# Reading a Nanobody's Interface with a DUF995 Domain-Containing Protein

The target is a DUF995 domain-containing protein from Hyphomicrobiales, possibly one domain of it: MRRVALIFAAAIAAFTTASAAEKAMTGTQLTELLSGGITIKLGGPGMGYSGELVLTADGKGKGEAKTEDGKNTFVLEGMWEVKGDTFCRRWAAFDDGKEVCETWIIIEPNKVRVAVDGKDVGVNSWD

The binder is a nanobody, and this is its starting sequence: QVQLVESGGGLVQAGGSLRLSCAASGRTFSVHIMGWFRQAPGKERESVAAIYLSNGGTHYADSVKGRFTISRDNSKNTVYLQMNSLKPEDTAVYYCAATHAPFNVKEEAFAYWGQGTQVTVSS

This is the structural model for those sequences.
Amino acid sequence: MRRVALIFAAAIAAFTTASAAEKAMTGTQLTELLSGGITIKLGGPGMGYSGELVLTADGKGKGEAKTEDGKNTFVLEGMWEVKGDTFCRRWAAFDDGKEVCETWIIIEPNKVRVAVDGKDVGVNSWD
Amino acid sequence: QVQLVESGGGLVQAGGSLRLSCAASGRTFSVHIMGWFRQAPGKERESVAAIYLSNGGTHYADSVKGRFTISRDNSKNTVYLQMNSLKPEDTAVYYCAATHAPFNVKEEAFAYWGQGTQVTVSS
């Protein structure tokens, strides 16, 4: 007679896997947030980097980020636009000067995770 | 999609050198960081070196500073890891990795990974 070994993962207390669907900002939400100009905080403590990005109502952006160890600094400068449900930008030093469109996914009322091609690329927040 | 193909691994005596290469193909224009990670048997995978494609800036783990150099070709499609003064503790599978993240070199930011290439440093 064959005895069946039951492998129990004691996951009975694995409550709170309720998938609160994180929600991407719509184009309306992005426009309401950004169109009047805003200062965006890039990353922050414990994230490996921090910085600031000033978006102005004329569609320009200028900012700086640095790595947590202070050894690398990055200049952001160029143009931005909301297209559909995405934030699109063209920074002079990035992407061979090409436009990249980002999805901003709300994780707190004033904080988003940022995705490109479905992959997380960072965190943005604002006051 | 981005595909990464490593080459250059092998067996080398302590004190020797190897050069690893990683060729990137596919939608590479929005890749911001390429780098090398390694995993020794029974250890967690760790960052080794990274290069920021926006400005050529570099990052190195403390254990490899002064011995390893990351570089890129002019097309930015290939990165190299020159490994000098190799030690037995450098023995690991070395992975090329790439990310669309512009600033973050932490492992969780890397979305694309090569198959790995074995480096074995004999004493």

Residues are numbered sequentially along each chain as shown. Nothing here has been measured in a laboratory: the structures are computed, and each effect is judged from a structure prediction model's own score for the interface.

## CDR3 and the Target's Hydrophobic Patch

Begin with binder residue Pro102, in CDR3, which rests against the target's Phe94. The starting design is our baseline. Which direction does predicted binding move with Pro102His? Downward, by a plain margin, so the baseline stands. His102 still touches Phe94, but two neighbors lose ground in the model: Asn55 gives up its hydrogen bond to the backbone of the target's Thr73, and Phe103 no longer meets Phe94. Perhaps a polar ring is a poor match for a largely nonpolar surface.

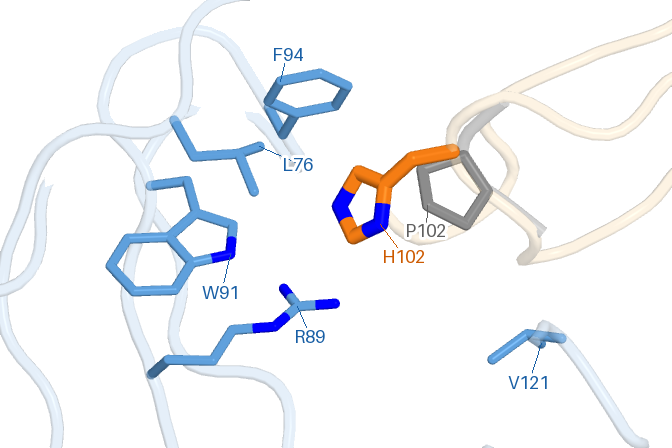
Close-up of Pro102His, with the old side chain in gray, the new one in orange and the target's Leu76, Arg89, Trp91, Phe94 and Val121 in blue. Only one of the repeated predictions is pictured each time, with dashes for its possible hydrogen bonds; some don't hold up in repeat predictions, and the text doesn't count them.

Next door, the baseline's Phe103 lies against five target residues: Tyr49, Ala65, Phe74, Leu76 and Phe94. Estimate whether Phe103Arg improves, impairs or maintains binding. It likely impairs it, and by a large margin, so the baseline is kept. The model offers no pose reliable enough for reading Arg103's contacts. A likely reason is that a charged side chain is being asked to replace an aromatic one among mostly nonpolar neighbors.

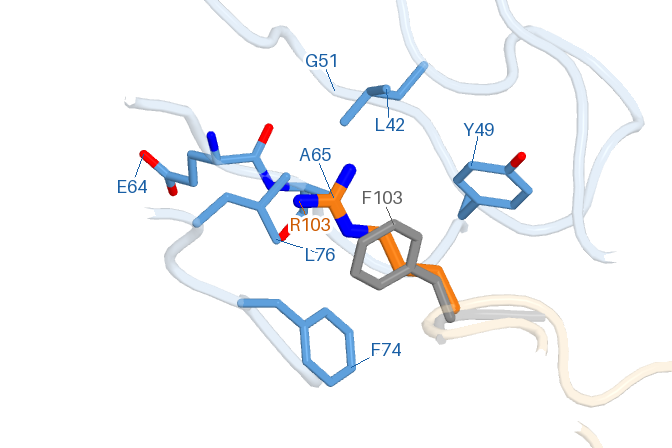
Close-up of Phe103Arg, laid onto the earlier design's pose, with the target's Leu42, Tyr49, Gly51, Glu64, Ala65, Phe74 and Leu76.

Now take two substitutions at once, Pro102Met and Tyr112Met. Pro102 touches Phe94, as before, while Tyr112, also in CDR3, only grazes the target's Lys119. Would the pair likely compromise the hold of the binder on the target? Unlikely; the hold would probably tighten, by a plain margin, and this variant becomes the new baseline. Met102 now reaches Arg89 and Trp91 as well as Phe94, whereas Met112 makes no lasting contact. A long, nonpolar side chain at 102 may well help, but the two changes were never separated, so neither can claim the gain alone.

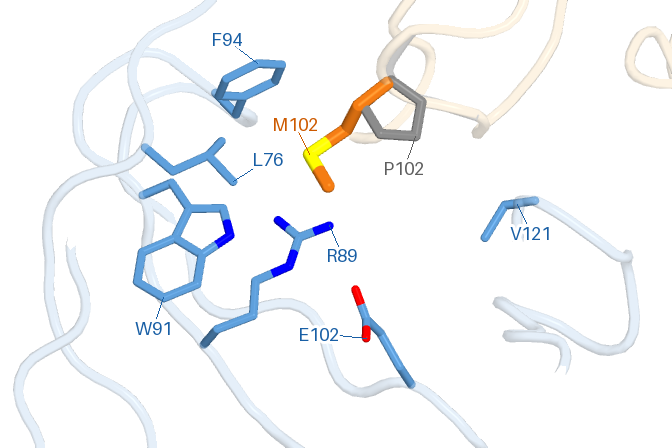
Close-up of Pro102Met, with the target's Leu76, Arg89, Trp91, Phe94, Glu102 and Val121.

## CDR2 and CDR3 Together

Turn to CDR2, where the baseline's Gly57 has no side chain and makes only slight contact with the target's Asn72. Which direction does predicted binding move with Gly57Thr? Downward, and far; the baseline stays. Thr57 does settle against Asn72, and new salt bridges even appear, from Arg27 to the target's Asp117 and from Lys106 to its Glu68. But Tyr52 loses Asn72, and Asn55 loses both Phe74 and its hydrogen bond to Thr73's backbone. The added bulk probably disturbs its CDR2 neighbors, at a cost the new contacts don't repay.

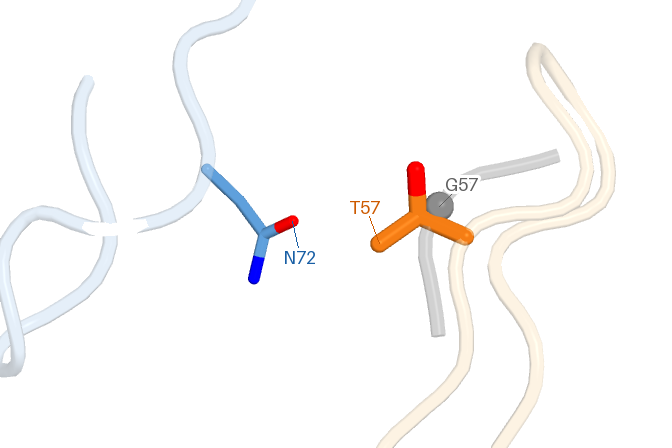
Close-up of Gly57Thr, with the target's Asn72.

Back in CDR3, the baseline's Asn104 sits against the target's Tyr49. Estimate whether Asn104Ser improves, impairs or maintains binding. It likely improves it, plainly, and the substitution is carried forward into a new baseline. Yet look at the contacts: Ser104 still touches Tyr49, and Lys106 actually loses its hydrogen bond to the backbone of Gly46. Nothing in that list explains the gain, so we should leave the reason open.

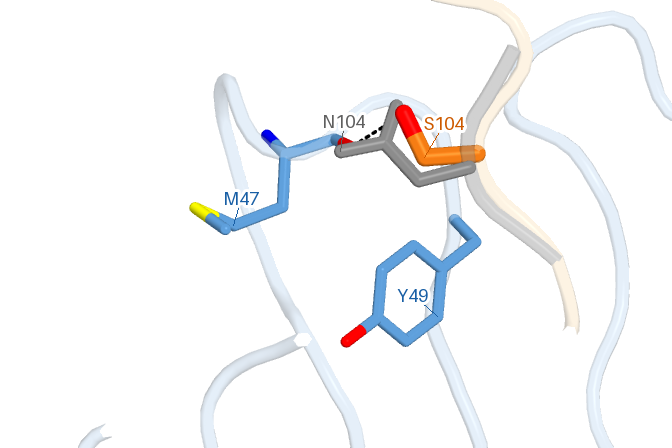
Close-up of Asn104Ser, with the target's Met47 and Tyr49.

What if the side chain at 57, still a glycine grazing Asn72, were large and aromatic? Would Gly57Tyr likely compromise the hold of the binder on the target? Yes, likely compromising it badly, and the baseline is unchanged. Tyr57 touches Lys71 and Asn72, but Tyr52 again loses Asn72, Asn55 again loses its bond to Thr73's backbone, and Thr58's backbone hydrogen bond to Asn72 disappears. As with threonine, crowding is the plausible culprit.

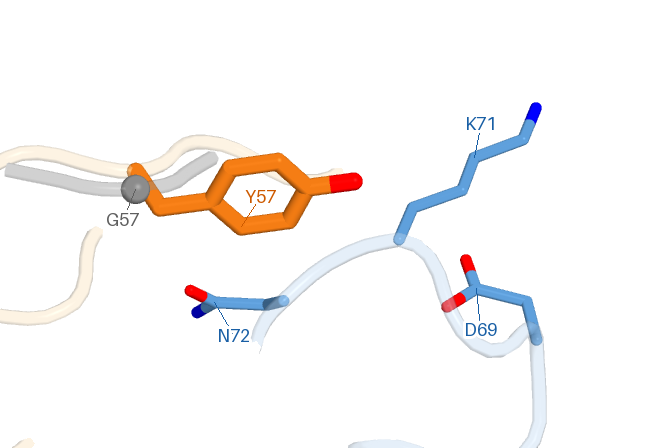
Close-up of Gly57Tyr, with the target's Asp69, Lys71 and Asn72.

Consider another pair, Gly57Thr with Phe103Val. Gly57 still only grazes Asn72; Phe103, in the current baseline, lies against Tyr49, Ala65, Phe74 and Leu76. Which direction does predicted binding move? Downward, by a large margin, so neither substitution is kept. No trustworthy pose emerges for either new residue. Gly57Thr already did poorly by itself, so this result cannot tell us how much harm valine adds, though it is a smaller side chain and has no ring.

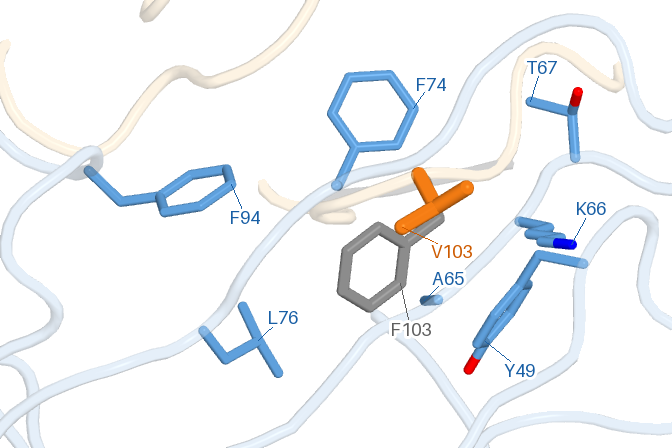
Close-up of Phe103Val, with the target's Tyr49, Ala65, Lys66, Thr67, Phe74, Leu76 and Phe94.

And Met102, which touches the target's Arg89, Trp91 and Phe94? Estimate whether Met102Val improves, impairs or maintains binding. It likely impairs it severely, and the baseline keeps its methionine. The new contacts can't be read with confidence. Valine is nonpolar too, but shorter, which suggests that reach matters here as well as greasiness.

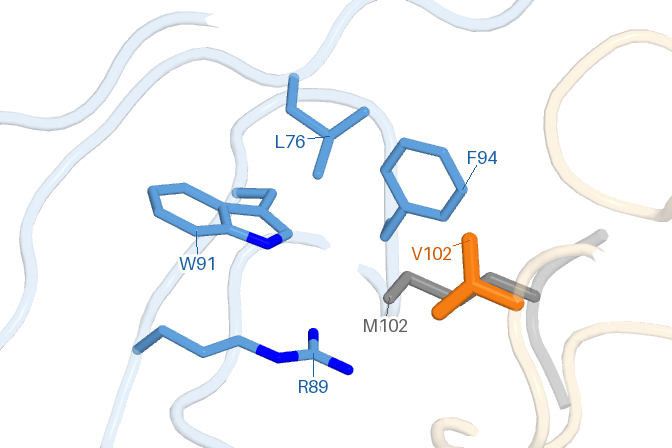
Close-up of Met102Val, with the target's Leu76, Arg89, Trp91 and Phe94.

In CDR2, the baseline's Asn55 touches the target's Phe74 and hydrogen-bonds to the backbone of Thr73. Would Asn55Tyr likely compromise the hold of the binder on the target? Yes, likely compromising it, by a plain margin; the baseline remains. Tyr55 itself looks busy, touching Phe74, Ala93 and Phe94 and hydrogen-bonding to Val75's backbone. Meanwhile Ser54 loses Phe94, and Thr58 loses its backbone hydrogen bond to Asn72. The larger residue may be gaining its contacts at its neighbors' expense.

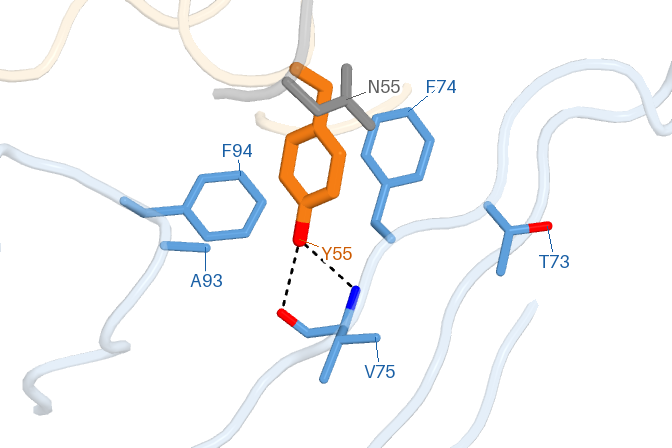
Close-up of Asn55Tyr, with the target's Thr73, Phe74, Val75, Ala93 and Phe94.

Return to Phe103, with Tyr49, Ala65, Phe74 and Leu76 around it. Suppose we keep it nonpolar but remove the ring: which direction does predicted binding move with Phe103Leu? Downward, steeply, and the baseline holds. Leu103 has no pose firm enough to interpret. Since leucine is also hydrophobic, greasiness alone is apparently not sufficient at this position.

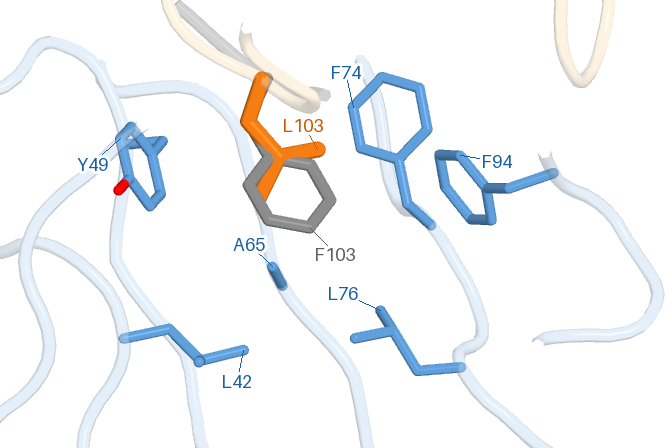
Close-up of Phe103Leu, with the target's Leu42, Tyr49, Ala65, Phe74, Leu76 and Phe94.

Would a longer, more flexible side chain do, facing those same four residues? Estimate whether Phe103Met improves, impairs or maintains binding. It likely impairs it, again by a large margin, leaving the baseline as it was. Here the contacts can be read, and they are the same four: Tyr49, Ala65, Phe74 and Leu76. Lys106 even regains a hydrogen bond to Gly46's backbone. The contact list therefore doesn't account for the loss; what methionine lacks is the aromatic ring, and that is the likeliest explanation.

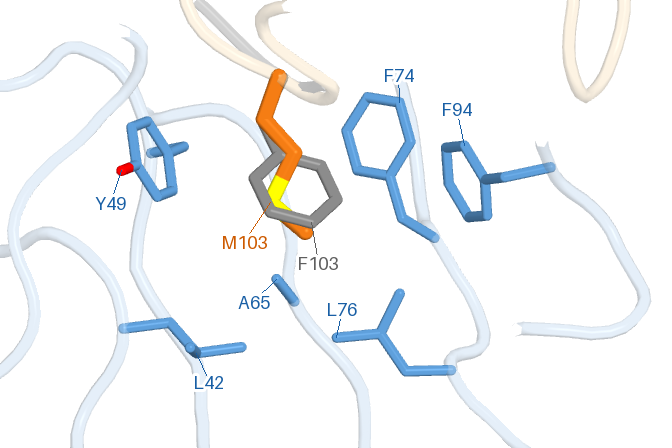
Close-up of Phe103Met, with the target's Leu42, Tyr49, Ala65, Phe74, Leu76 and Phe94.

## Outlying CDR3 Positions, CDR2 and CDR1

Two CDR3 substitutions come together here: His100Phe and Val105Thr. The baseline's His100 grazes the target's Val116, Asp117 and Val121, and Val105 has no steady contact. Would the pair likely compromise the hold of the binder on the target? Unlikely; the hold probably stays the same, and the baseline is retained. Phe100 now lies firmly against Val116, Asp117 and Lys119, while Thr105 still touches nothing steadily. The extra contact seems to buy little, though the pairing hides any small opposing effects.

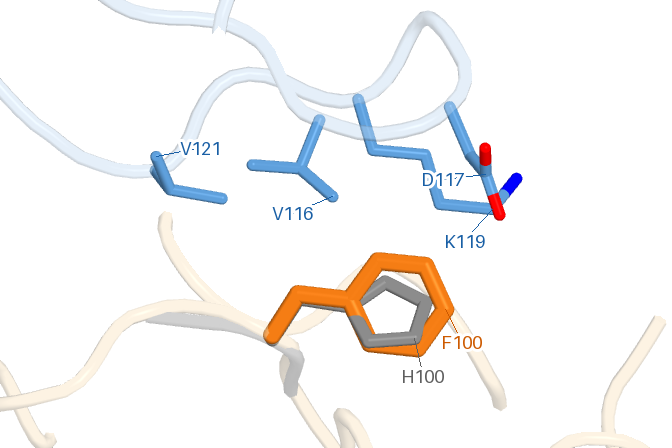
Close-up of His100Phe, with the target's Val116, Asp117, Lys119 and Val121.

The baseline's Tyr52, in CDR2, rests against the target's Asn72 and Phe74. Which direction does predicted binding move with Tyr52Glu? Downward, far, so tyrosine stays. Glu52's contacts cannot be read with confidence. The substitution trades an aromatic ring for a negative charge, likely a poor partner for Phe74.

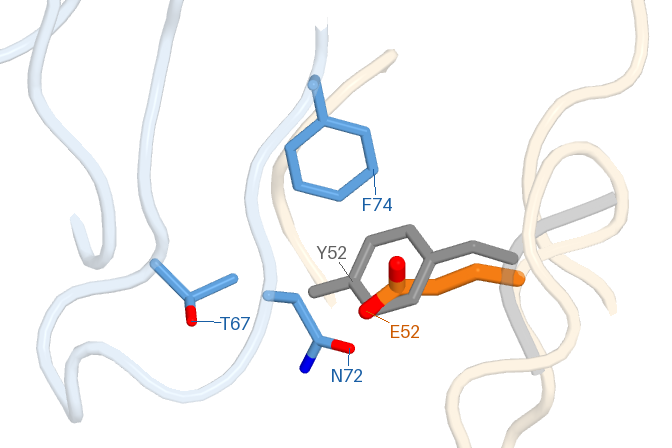
Close-up of Tyr52Glu, with the target's Thr67, Asn72 and Phe74.

In CDR1, the baseline's His32 touches the target's Phe94 and Asp95, with a hydrogen bond to Asp95. Estimate whether His32Asn improves, impairs or maintains binding. It likely improves it, by a plain margin, and Asn32 enters the baseline. It keeps Phe94 and hydrogen-bonds to Asp95 twice, once to its backbone. Elsewhere, Ser54 gains Ala93 and Phe103 gains Leu42 and Phe94, while Phe29 loses Asp95. A compact polar side chain apparently suits this spot.

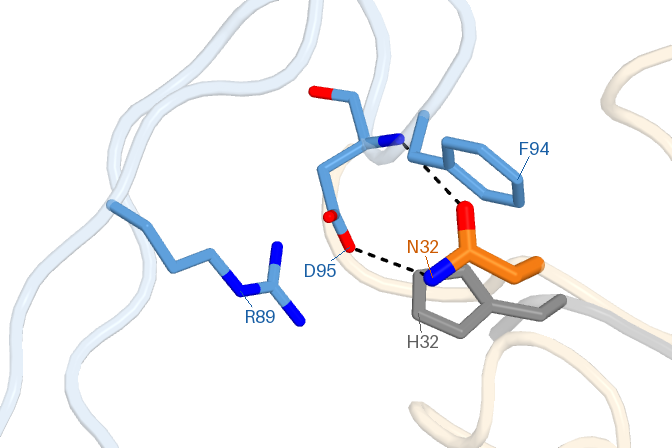
Close-up of His32Asn, with the target's Arg89, Phe94 and Asp95.

## CDR2 and the Lysine-Bearing Edges

How much is Asn55's hydrogen bond to Thr73's backbone worth, beside its contact with Phe74? Would Asn55Val likely compromise the hold of the binder on the target? Unlikely; the hold probably stays the same, and the baseline is not replaced. Val55 keeps Phe74 but loses the hydrogen bond, and Ser104 loses Tyr49. Retaining the nonpolar contact may be enough to offset those losses.

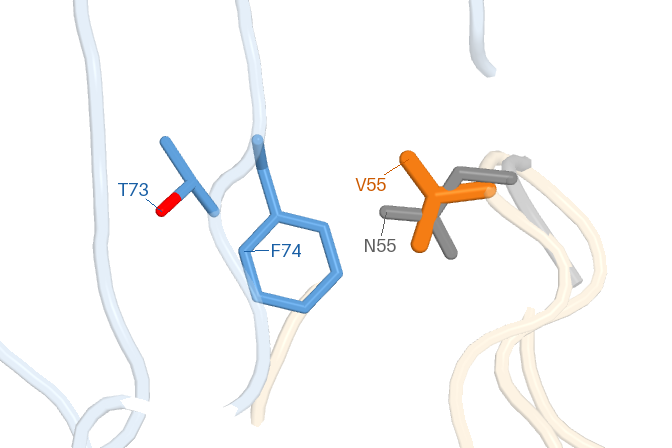
Close-up of Asn55Val, with the target's Thr73 and Phe74.

Late in CDR3, the baseline's Glu108 grazes the target's Lys119 and Asp120. Which direction does predicted binding move with Glu108Trp? Nowhere; it stays flat, and the baseline keeps Glu108. Trp108 lies against Met47, Val121 and Gly122, and its backbone hydrogen-bonds to Lys119. Why so much new contact brings no predicted gain, the contacts don't say.

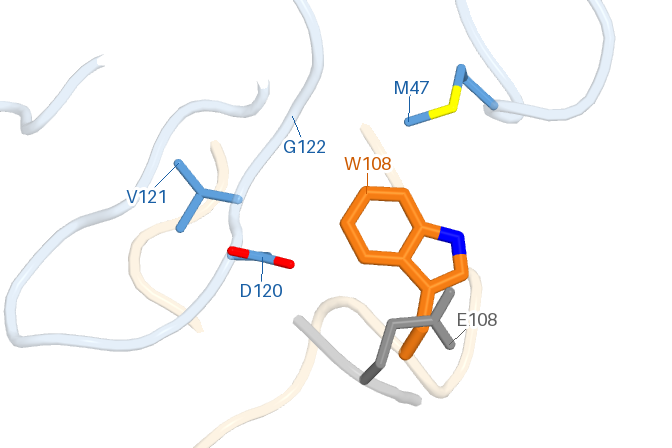
Close-up of Glu108Trp, with the target's Met47, Asp120, Val121 and Gly122.

Finally, pair Arg27Asn in CDR1 with Tyr52Thr in CDR2. The baseline's Arg27 sits near the target's Lys98, a like charge, and Tyr52 touches Asn72 and Phe74. Estimate whether the pair improves, impairs or maintains binding. It likely impairs it, plainly, and the baseline survives. Asn27 makes no steady contact; Thr52 keeps Phe74 but loses Asn72, and Thr58's backbone hydrogen bond to Asn72 goes too. Losing the aromatic ring at 52 is a reasonable suspect, but the pair leaves the blame unassigned.

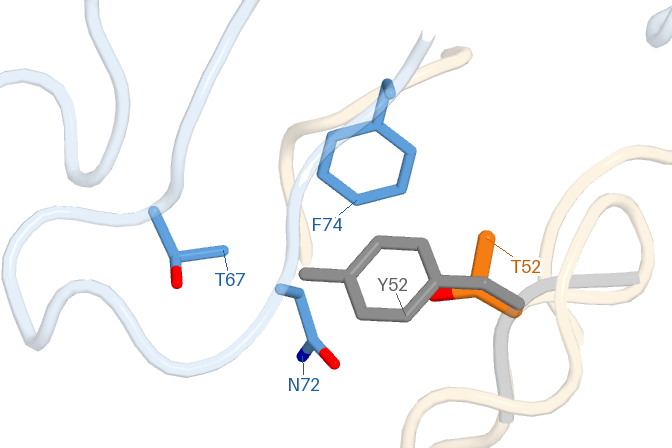
Close-up of Tyr52Thr, with the target's Thr67, Asn72 and Phe74.

## The Design That Remains

The best design carries His32Asn, Pro102Met, Asn104Ser and Tyr112Met, and is predicted to bind far better than the start: QVQLVESGGGLVQAGGSLRLSCAASGRTFSVNIMGWFRQAPGKERESVAAIYLSNGGTHYADSVKGRFTISRDNSKNTVYLQMNSLKPEDTAVYYCAATHAMFSVKEEAFAMWGQGTQVTVSS

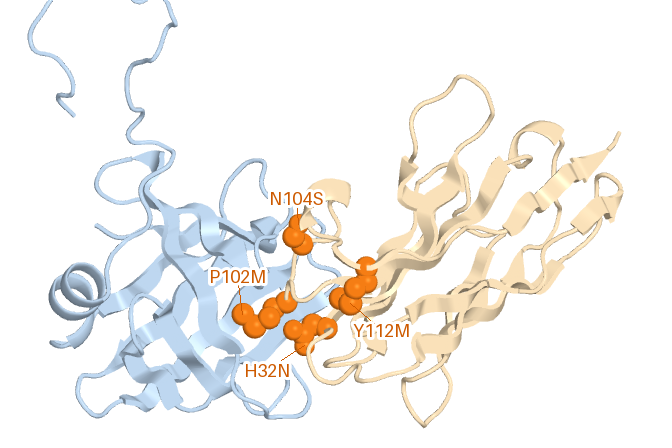
The whole final complex, with the target in pale blue, the binder in pale orange and the side chains that differ from the start as orange spheres.

## What This Target Wants from a Binder

The predictions favor an aromatic anchor at 103, set among the target's Leu42, Tyr49, Ala65, Phe74, Leu76 and Phe94. Arginine, leucine and methionine each fare far worse there; valine was tried only alongside a harmful partner. At 102 they favor a long, nonpolar side chain that reaches Arg89, Trp91 and Phe94: histidine and valine both fall short of the baselines they were tested against, though methionine's own gain came with Tyr112Met.

In CDR2, they favor leaving Gly57 bare, since both threonine and tyrosine cost a great deal. Tyr52 looks worth keeping against Asn72 and Phe74; glutamate is strongly disfavored, while the evidence against threonine is shared with Arg27Asn. Position 55 is more forgiving: asparagine and valine come out alike, but tyrosine is too much.

Small polar side chains suit two other places: asparagine at 32, facing Phe94 and Asp95, and serine at 104, beside Tyr49, for reasons the contacts leave unclear. At 100 and 108, larger aromatic residues add contact without predicted benefit, though the test at 100 included a second change. The general caution is to avoid charge or lost aromaticity at the hydrophobic center and bulk where CDR2 is tight, and not to mistake more contacts for a better predicted binder.